# Antibody Fv mutations against glycine cleavage system H protein

Target, glycine cleavage system H protein: MGVVRGCEVPEDLLYNIDNNVWIRKESDGTATVGLTSYACSLAGQIVSYTPKKVGKAVKKDKSCATVESGKWVGPAKTPVSGEVVATNDAVAAKPGLINEDPYGEGWLVKIKPDDWDGETGDLKTGGDALAAFEAKMDSDGFGGC

Starting Fv, numbered sequentially along each chain: VH: QVQLQQSRAELARPGASVKMSCKASGYSFALYDIQWVKQRPGQALEWIGYILPVLDMWKNNQKFKDKATLTADKSSSTAYMQLSSLTSDDSAVYYCAREGKTDHYWGQGTTLTVSS VL: DIVLTQSPAILSVTPGDSVSLSCRASQSVGTELHWYQQRSHESPRLLITYATTLASGIPSRFSGNGSGTDFTLNINSVETEDFGMYFCQQVKGGRYTFGGGTKLEIK

The two are predicted to dock like this:
Amino acid sequence: MGVVRGCEVPEDLLYNIDNNVWIRKESDGTATVGLTSYACSLAGQIVSYTPKKVGKAVKKDKSCATVESGKWVGPAKTPVSGEVVATNDAVAAKPGLINEDPYGEGWLVKIKPDDWDGETGDLKTGGDALAAFEAKMDSDGFGGC
Amino acid sequence: QVQLQQSRAELARPGASVKMSCKASGYSFALYDIQWVKQRPGQALEWIGYILPVLDMWKNNQKFKDKATLTADKSSSTAYMQLSSLTSDDSAVYYCAREGKTDHYWGQGTTLTVSS
Amino acid sequence: DIVLTQSPAILSVTPGDSVSLSCRASQSVGTELHWYQQRSHESPRLLITYATTLASGIPSRFSGNGSGTDFTLNINSVETEDFGMYFCQQVKGGRYTFGGGTKLEIK
Repeated sequence: MGVVRGCEVPEDLLYNIDNNVWIRKESDGTATVGLTSYACSLAGQIVSYTPKKVGKAVKKDKSCATVESGKWVGPAKTPVSGEVVATNDAVAAKPGLINEDPYGEGWLVKIKPDDWDGETGDLKTGGDALAAFEAKMDSDGFGGC
Repeated sequence: QVQLQQSRAELARPGASVKMSCKASGYSFALYDIQWVKQRPGQALEWIGYILPVLDMWKNNQKFKDKATLTADKSSSTAYMQLSSLTSDDSAVYYCAREGKTDHYWGQGTTLTVSS
Repeated sequence: DIVLTQSPAILSVTPGDSVSLSCRASQSVGTELHWYQQRSHESPRLLITYATTLASGIPSRFSGNGSGTDFTLNINSVETEDFGMYFCQQVKGGRYTFGGGTKLEIK
């Protein structure tokens, strides 16, 4: 488990650093998308979650779900294009799971990717992701989780 | 010094759109909300909405839901507001302001005049 | 929307007077209320945040009190630079509203 300024950053996930999302390819060929712990720290307590419906096509860097905290509403931007194949009923019932377990139970959508190899080349993982998050936290002026 | 530099005055015709800018300096742009406020001559301030640049998250006054679109560009430290389907009621000074816990900083305002 | 009613609309005073400006909310906002000053032809300036906290760089002659629905901005010993408009703003729940303002003018 990687940690950057107190924020958890699992080293086995792929990250879009600027959009603050992670993605993990599953053994069945689908991919799971969620928010980073950094995004959750910045957003505060999530109170609403509205994913794109199962069957909807989504494009890389466009919304796959909308989240609302007490103050703001905004998109979680998918790291890859594809079709939404699952949404998270547990998060729908308890949106705060996103804050409590962003890398586990707090996942947002599952996508069947259109072109995994073609669209994941700009994503970071492992030590590169840790270094990139630290640089982003410096650039943002963020002190820590 | 924290500064918010707003774009110059705009003259537009009814039905058009305009996009105003608010360039921030002197602080870490990403982590602070930028709010937008309308003030018609001799009238009170009216909240339009705000945006948190780091997450591209926002909230609007419902009155402006179809009128104003808020965006931010972290690479240039600039917030934008686009006003669409302009009418004479949109003639006003528009301010951006950085929100914080104990300090709010305001831009100088952008005057929009909508006339035929 | 939460309506903020400011009174009086106009307050005429002599420099050196102490004054109180009222802001009443249509429903409770707790302490989530800010006060702004706006001098003629200038941008608004934050005076008081969260009902009672003096903003950075604001003289101690300004103070705020209140909670719930009734809020007061106090100016002890008004100075010539204090003349202008004063607005309250509520920020409860992230859906902001402003009051109509009080004009502080020289007598």

All structures and outcomes below were computational predictions, untested by experiment.

## Trial 1: VH D56N

VH D56, in CDR-H2, formed a salt bridge with target K77. With D56N, predicted affinity was lower. The asparagine only grazed target P75 and K77. Since it has nearly the same shape as aspartate, the missing negative charge was the likely cause.

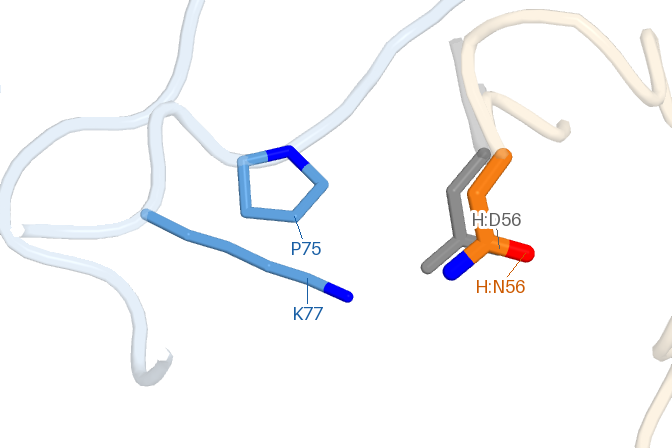
VH D56N near target P75 and K77, with the old side chain in gray, the new one in orange and target residues in blue. Here and below, any dashes link polar atoms that lie close in one sampled model; the description keeps to bonds found in a majority of the models.

## Trial 2: VH Y50K

VH Y50, in CDR-H2, lay against target K71 and W72 and hydrogen-bonded to the K71 backbone. Y50K improved predicted binding and became the template.

The lysine kept contact with W72, and the surrounding interface shifted. VH S28 gained a hydrogen bond to the target S139 backbone, VH L31 reached target L42, and VH W58 met target V73. VH D33 lost its salt bridge to K71 and its hydrogen bond to W72. A slimmer, flexible side chain may have let the loops settle more favorably.

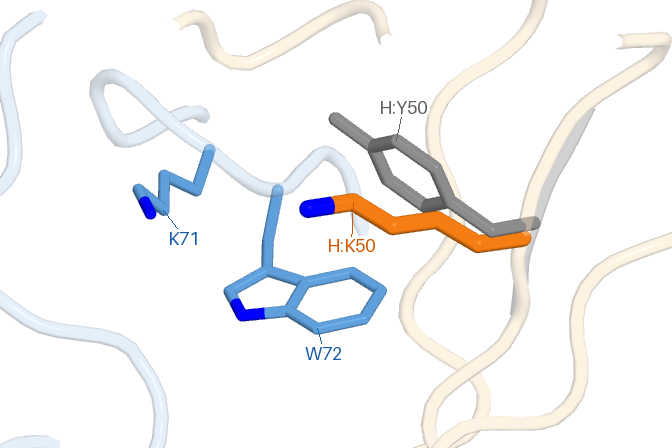
VH Y50K with target K71 and W72.

## Trial 3: VH L55M

VH L55, in CDR-H2, touched target N20 and the helix residues A39, L42 and A43. L55M came out ahead in the prediction and was carried forward.

Methionine retained all but A43. VH M57 gained target L42 while losing V73 and G74, and VH L31 lost L42. An unbranched hydrophobic chain may have suited the helix surface better, although the contacts showed no clear net gain.

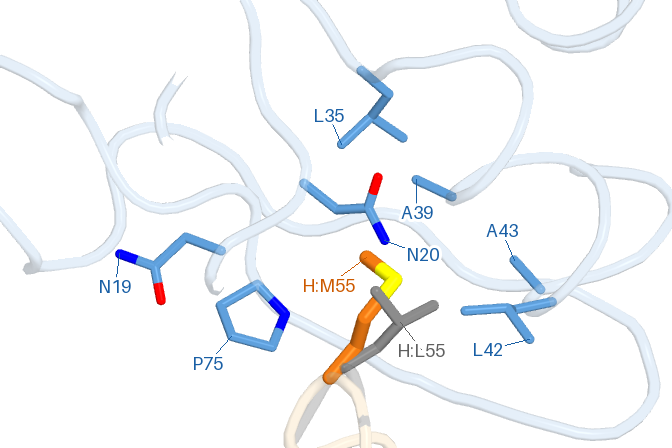
VH L55M with nearby target residues, including N20, A39, L42 and A43.

## Trial 4: VH W58L

VH W58, in CDR-H2, rested against target V73 and shared a backbone-to-backbone hydrogen bond with it. W58L was predicted to impair binding severely. The variant could not be placed reliably on the target. Leucine has the same backbone groups, so the large aromatic ring may have helped hold this segment against the target strand.

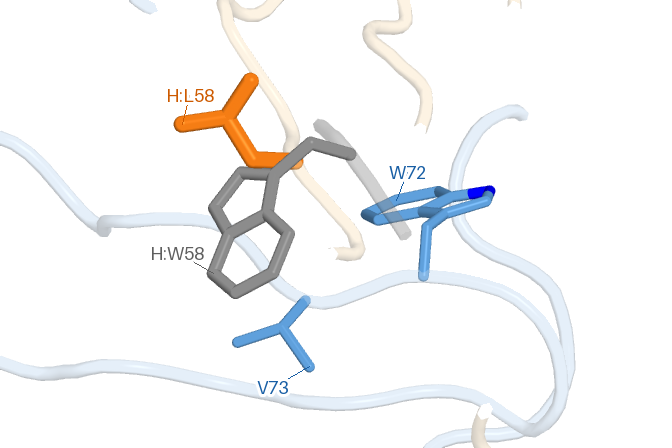
VH W58L with target W72 and V73.

## Trial 5: VH L31V

VH L31, in CDR-H1, contacted target D140, G141 and F142. Predicted binding was reduced by L31V. Valine no longer touched F142, and VH S28 lost its hydrogen bond to the target S139 backbone. The shorter side chain probably could not reach the phenylalanine ring.

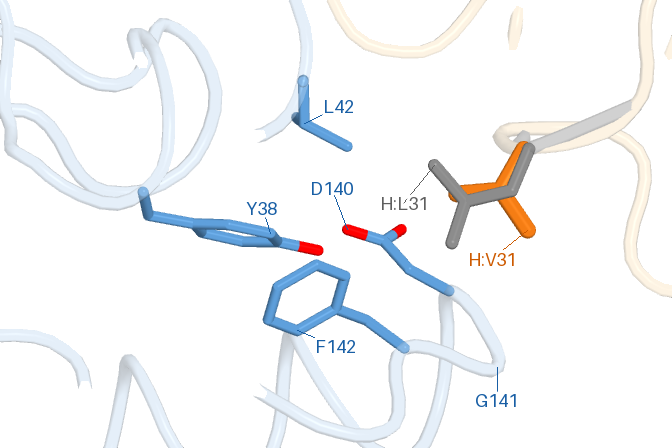
VH L31V with target Y38, L42 and D140 to F142.

## Trial 6: VH L31K

L31K replaced the same leucine, which spanned target D140 to F142. This variant came out behind in the prediction. Lysine also missed F142 and formed no salt bridge with D140, while VH V54 gained a D140 contact and VH A30 lost one. Together with L31V, this suggested that the position needed both reach and a hydrophobic tip.

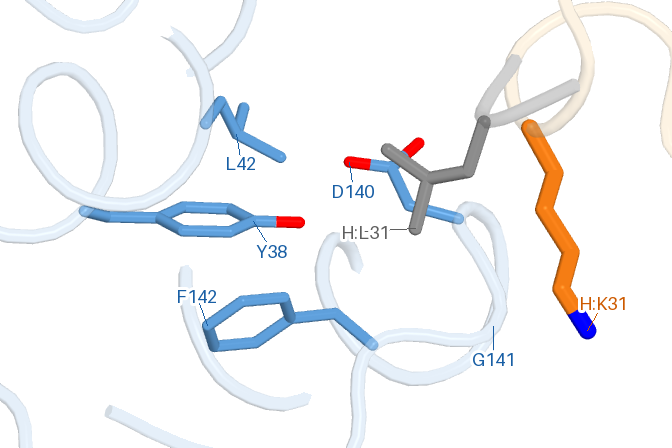
VH L31K with target Y38, L42 and D140 to F142.

## Trial 7: VH L52V

VH L52, in CDR-H2, lay against target W72. Predicted affinity was much lower with L52V, and no dependable binding arrangement emerged. Valine is shorter and branches closer to the backbone, so it may have left the tryptophan poorly covered or distorted the binder's loop.

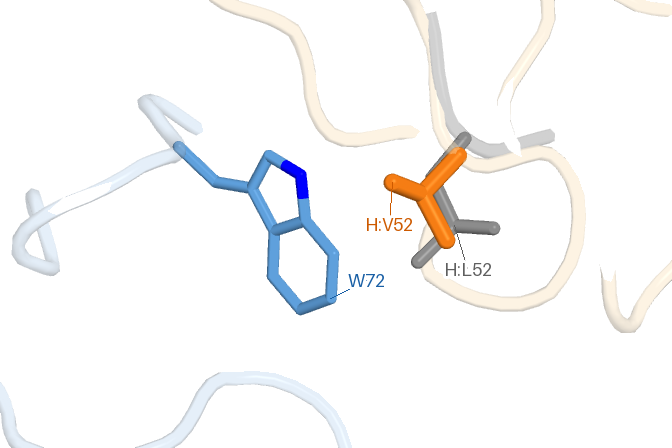
VH L52V with target W72.

## Trial 8: VH D33T

VH D33, in CDR-H1, still touched target W72 but had lost its polar bonds to the target in trial 2. D33T was predicted to improve binding and entered the template. Threonine kept the same contact. The benefit plausibly came from replacing a charge that lacked a target partner with a neutral, partly nonpolar group beside the aromatic ring.

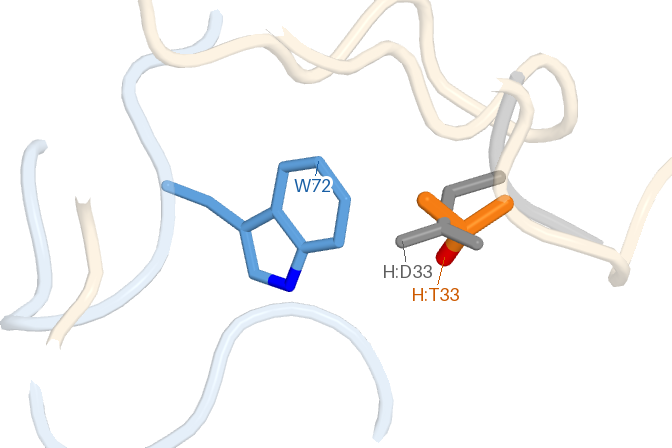
VH D33T with target W72.

## Trial 9: VH W58E + VL G94S

VH W58 held target V73 through packing and a backbone hydrogen bond, while VL G94, in CDR-L3, only skimmed target G70 and K71. With W58E + G94S, predicted binding was greatly reduced.

Glutamate kept the backbone bond but lost the packing. Serine contacted K71, and VH K59 stopped packing against that residue. Losing the tryptophan and crowding the target loop could each have contributed, and the trial did not separate them.

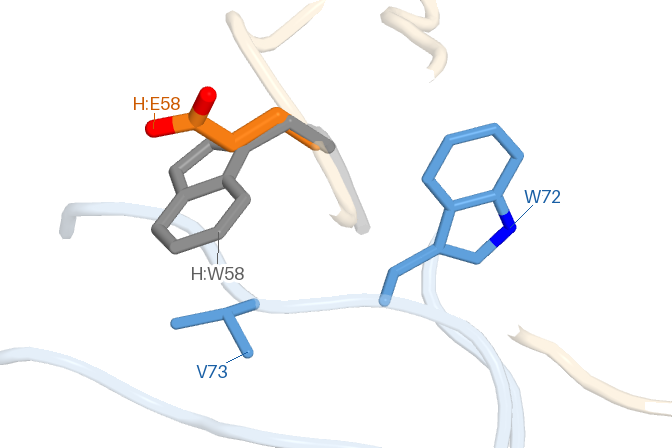
VH W58E with target W72 and V73.

## Trial 10: VH W58K

W58K was a single mutation of the tryptophan that lay against target V73. Predicted affinity was lower. The backbone hydrogen bond survived, but packing with V73 disappeared, as did that between VH K59 and target K71. Across the variants at this position, the backbone bond appeared insufficient without the support of the ring.

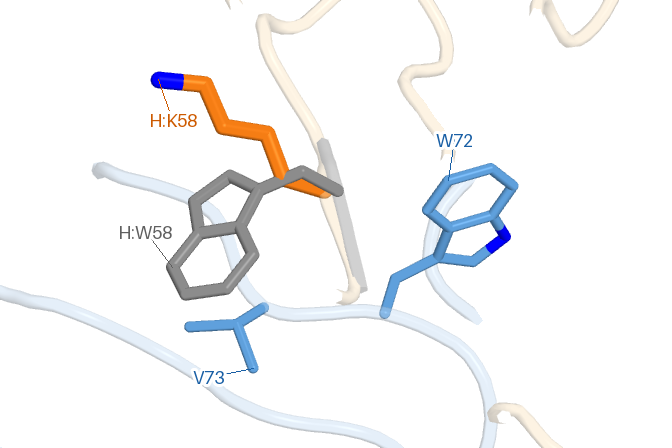
VH W58K with target W72 and V73.

## Trial 11: VH A30R

VH A30, in CDR-H1, touched target D140. A30R left predicted binding essentially unchanged, and the template kept alanine. Arginine formed a salt bridge with target D18, but it gave up the D140 contact and approached the positively charged target K136. The attraction and the penalties may have cancelled.

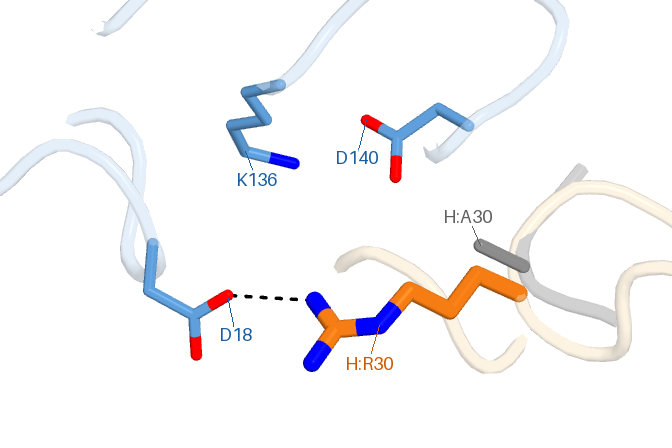
VH A30R with target D18, K136 and D140.

## Trial 12: VH S28R + VH M57F

VH S28, in CDR-H1, hydrogen-bonded to the target S139 backbone, and VH M57, in CDR-H2, contacted target L42, A43 and W72. Predicted affinity was higher with S28R + M57F, and both mutations joined the template.

Arginine hydrogen-bonded to the target D138 backbone and lay against G141. Phenylalanine kept the methionine's partners and added target G74. A positive charge may have suited the acidic stretch, and a flat ring may have filled the space between helix and strand, but neither mutation was tested alone.

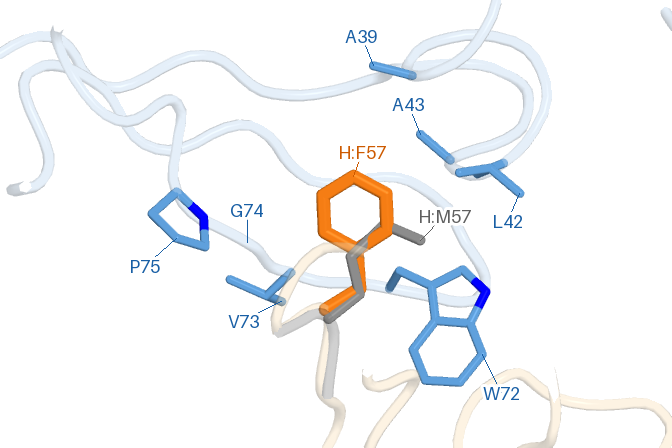
VH M57F with nearby target residues, including L42, A43, W72 and G74.

## Trial 13: VL G94W

VL G94 sat at the fringe of target G70 and K71. G94W came out far behind in the prediction. Tryptophan contacted G70, while VH K59 lost its hydrogen bonds to the target S69 and G70 backbones and its contact with W72. The bulky ring probably disturbed the lysine's hold on this loop.

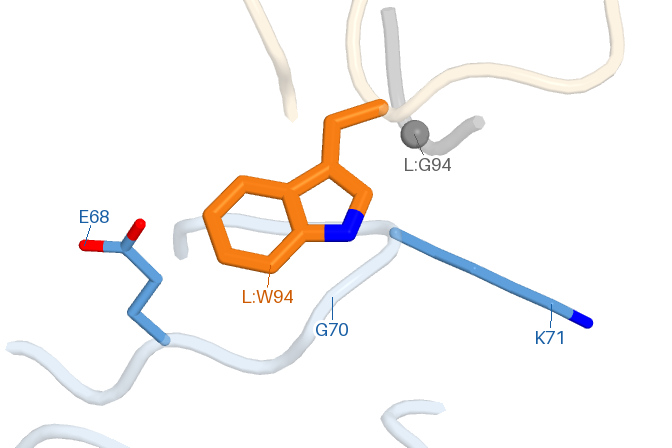
VL G94W with target E68, G70 and K71.

## Trial 14: VH V54M

VH V54, in CDR-H2, contacted target L42. V54M sharply reduced predicted binding, and the position of the Fv on the target became uncertain. No reliable contacts were available to explain this, but methionine may have been too long for the space beside the helix.

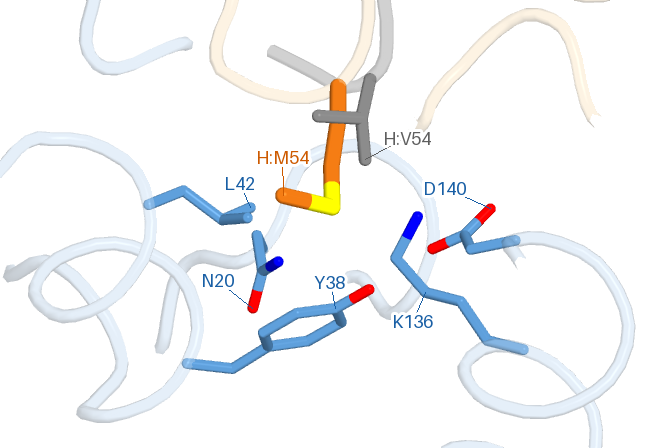
VH V54M laid onto the earlier design's pose, with target N20, Y38, L42, K136 and D140.

## Trial 15: VH K50Y

In the current template, VH K50 hydrogen-bonded to the target K71 backbone and touched W72. K50Y, which restored the starting residue, gave much lower predicted affinity and no well-defined complex. The direction agreed with trial 2. Tyrosine had been accommodated in the starting design, so the intervening mutations may have made the interface more dependent on lysine.

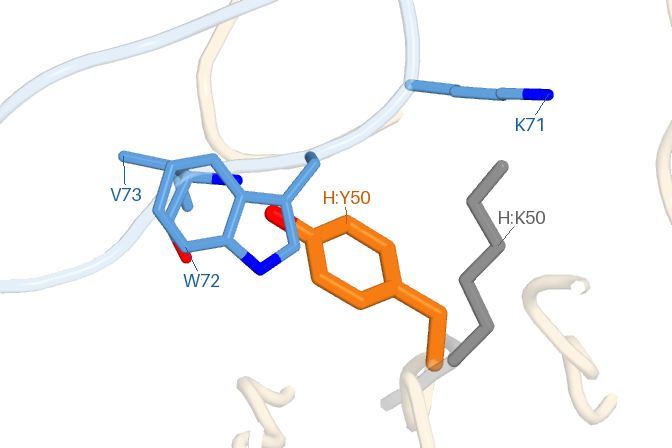
VH K50Y with target K71, W72 and V73.

## Trial 16: VL G94E

G94E placed an acidic side chain where VL G94 had lightly brushed target G70 and K71. The mutation was predicted to impair binding heavily.

Glutamate ended up against target G121 and D122, outside the original site, which indicated a different pose. VH K59 again lost its contacts with target S69, G70 and W72. As with tryptophan, the likely explanation was that a side chain here interfered with recognition of the loop.

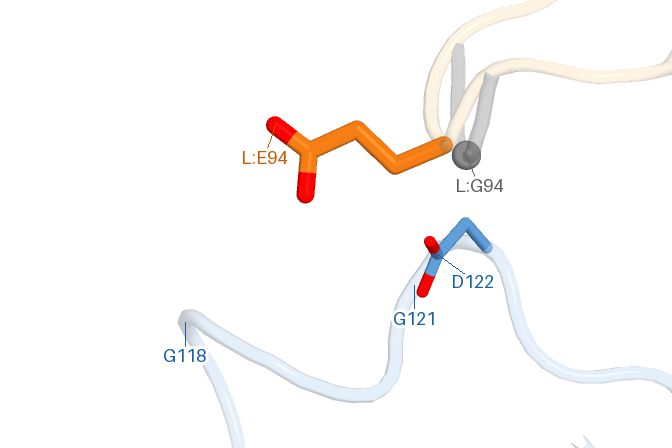
VL G94E with target G118, G121 and D122, showing the old binder laid onto the new pose.

## Final design

The best design was the template from trial 12, carrying VH S28R + D33T + Y50K + L55M + M57F with VL unchanged. Its predicted binding was greatly improved over the start, and its interface was modelled with confidence.

Final sequence: VH: QVQLQQSRAELARPGASVKMSCKASGYRFALYTIQWVKQRPGQALEWIGKILPVMDFWKNNQKFKDKATLTADKSSSTAYMQLSSLTSDDSAVYYCAREGKTDHYWGQGTTLTVSS VL: DIVLTQSPAILSVTPGDSVSLSCRASQSVGTELHWYQQRSHESPRLLITYATTLASGIPSRFSGNGSGTDFTLNINSVETEDFGMYFCQQVKGGRYTFGGGTKLEIK

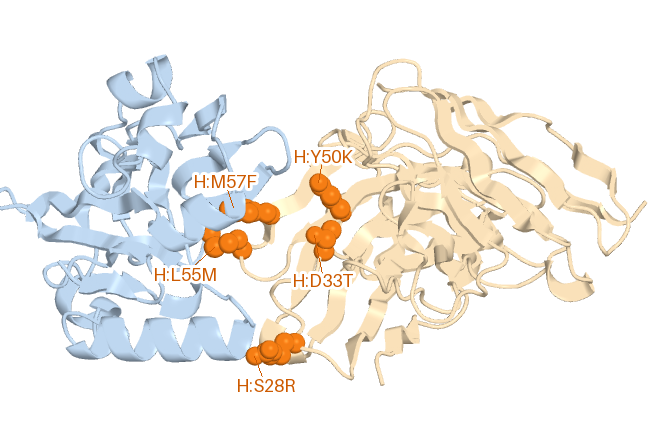
The final complex, with the target in pale blue, the binder in pale orange and side chains that differ from the start as orange spheres.

## What the predictions favored

VH carried the interface, with target W72 at its center. Around that ring, the predictions favored neutral T33, flexible K50 and hydrophobic L52 in VH. The target helix bearing A39, L42 and A43 suited nonpolar side chains of particular sizes: compact VH V54, unbranched VH M55 and aromatic VH F57. Tryptophan was preferred at VH 58 beside target V73, and leucine at VH 31 for reaching target F142.

Polar contacts completed the site. VH D56 supplied a negative charge for target K77, while VH K59 formed a salt bridge with target E68 and hydrogen bonds to the S69 and G70 backbones. VH R28 bonded to the target D138 backbone, although its benefit was never separated from that of F57.

The predictions argued against shortening VH L31 or L52, putting lysine at VH 31, lengthening VH V54, restoring tyrosine at VH 50, neutralizing VH D56 or replacing VH W58. They favored leaving VL G94 as glycine, probably to give VH K59 room at the target loop. An extra salt bridge from VH 30, close to the like charge of target K136, brought no predicted gain.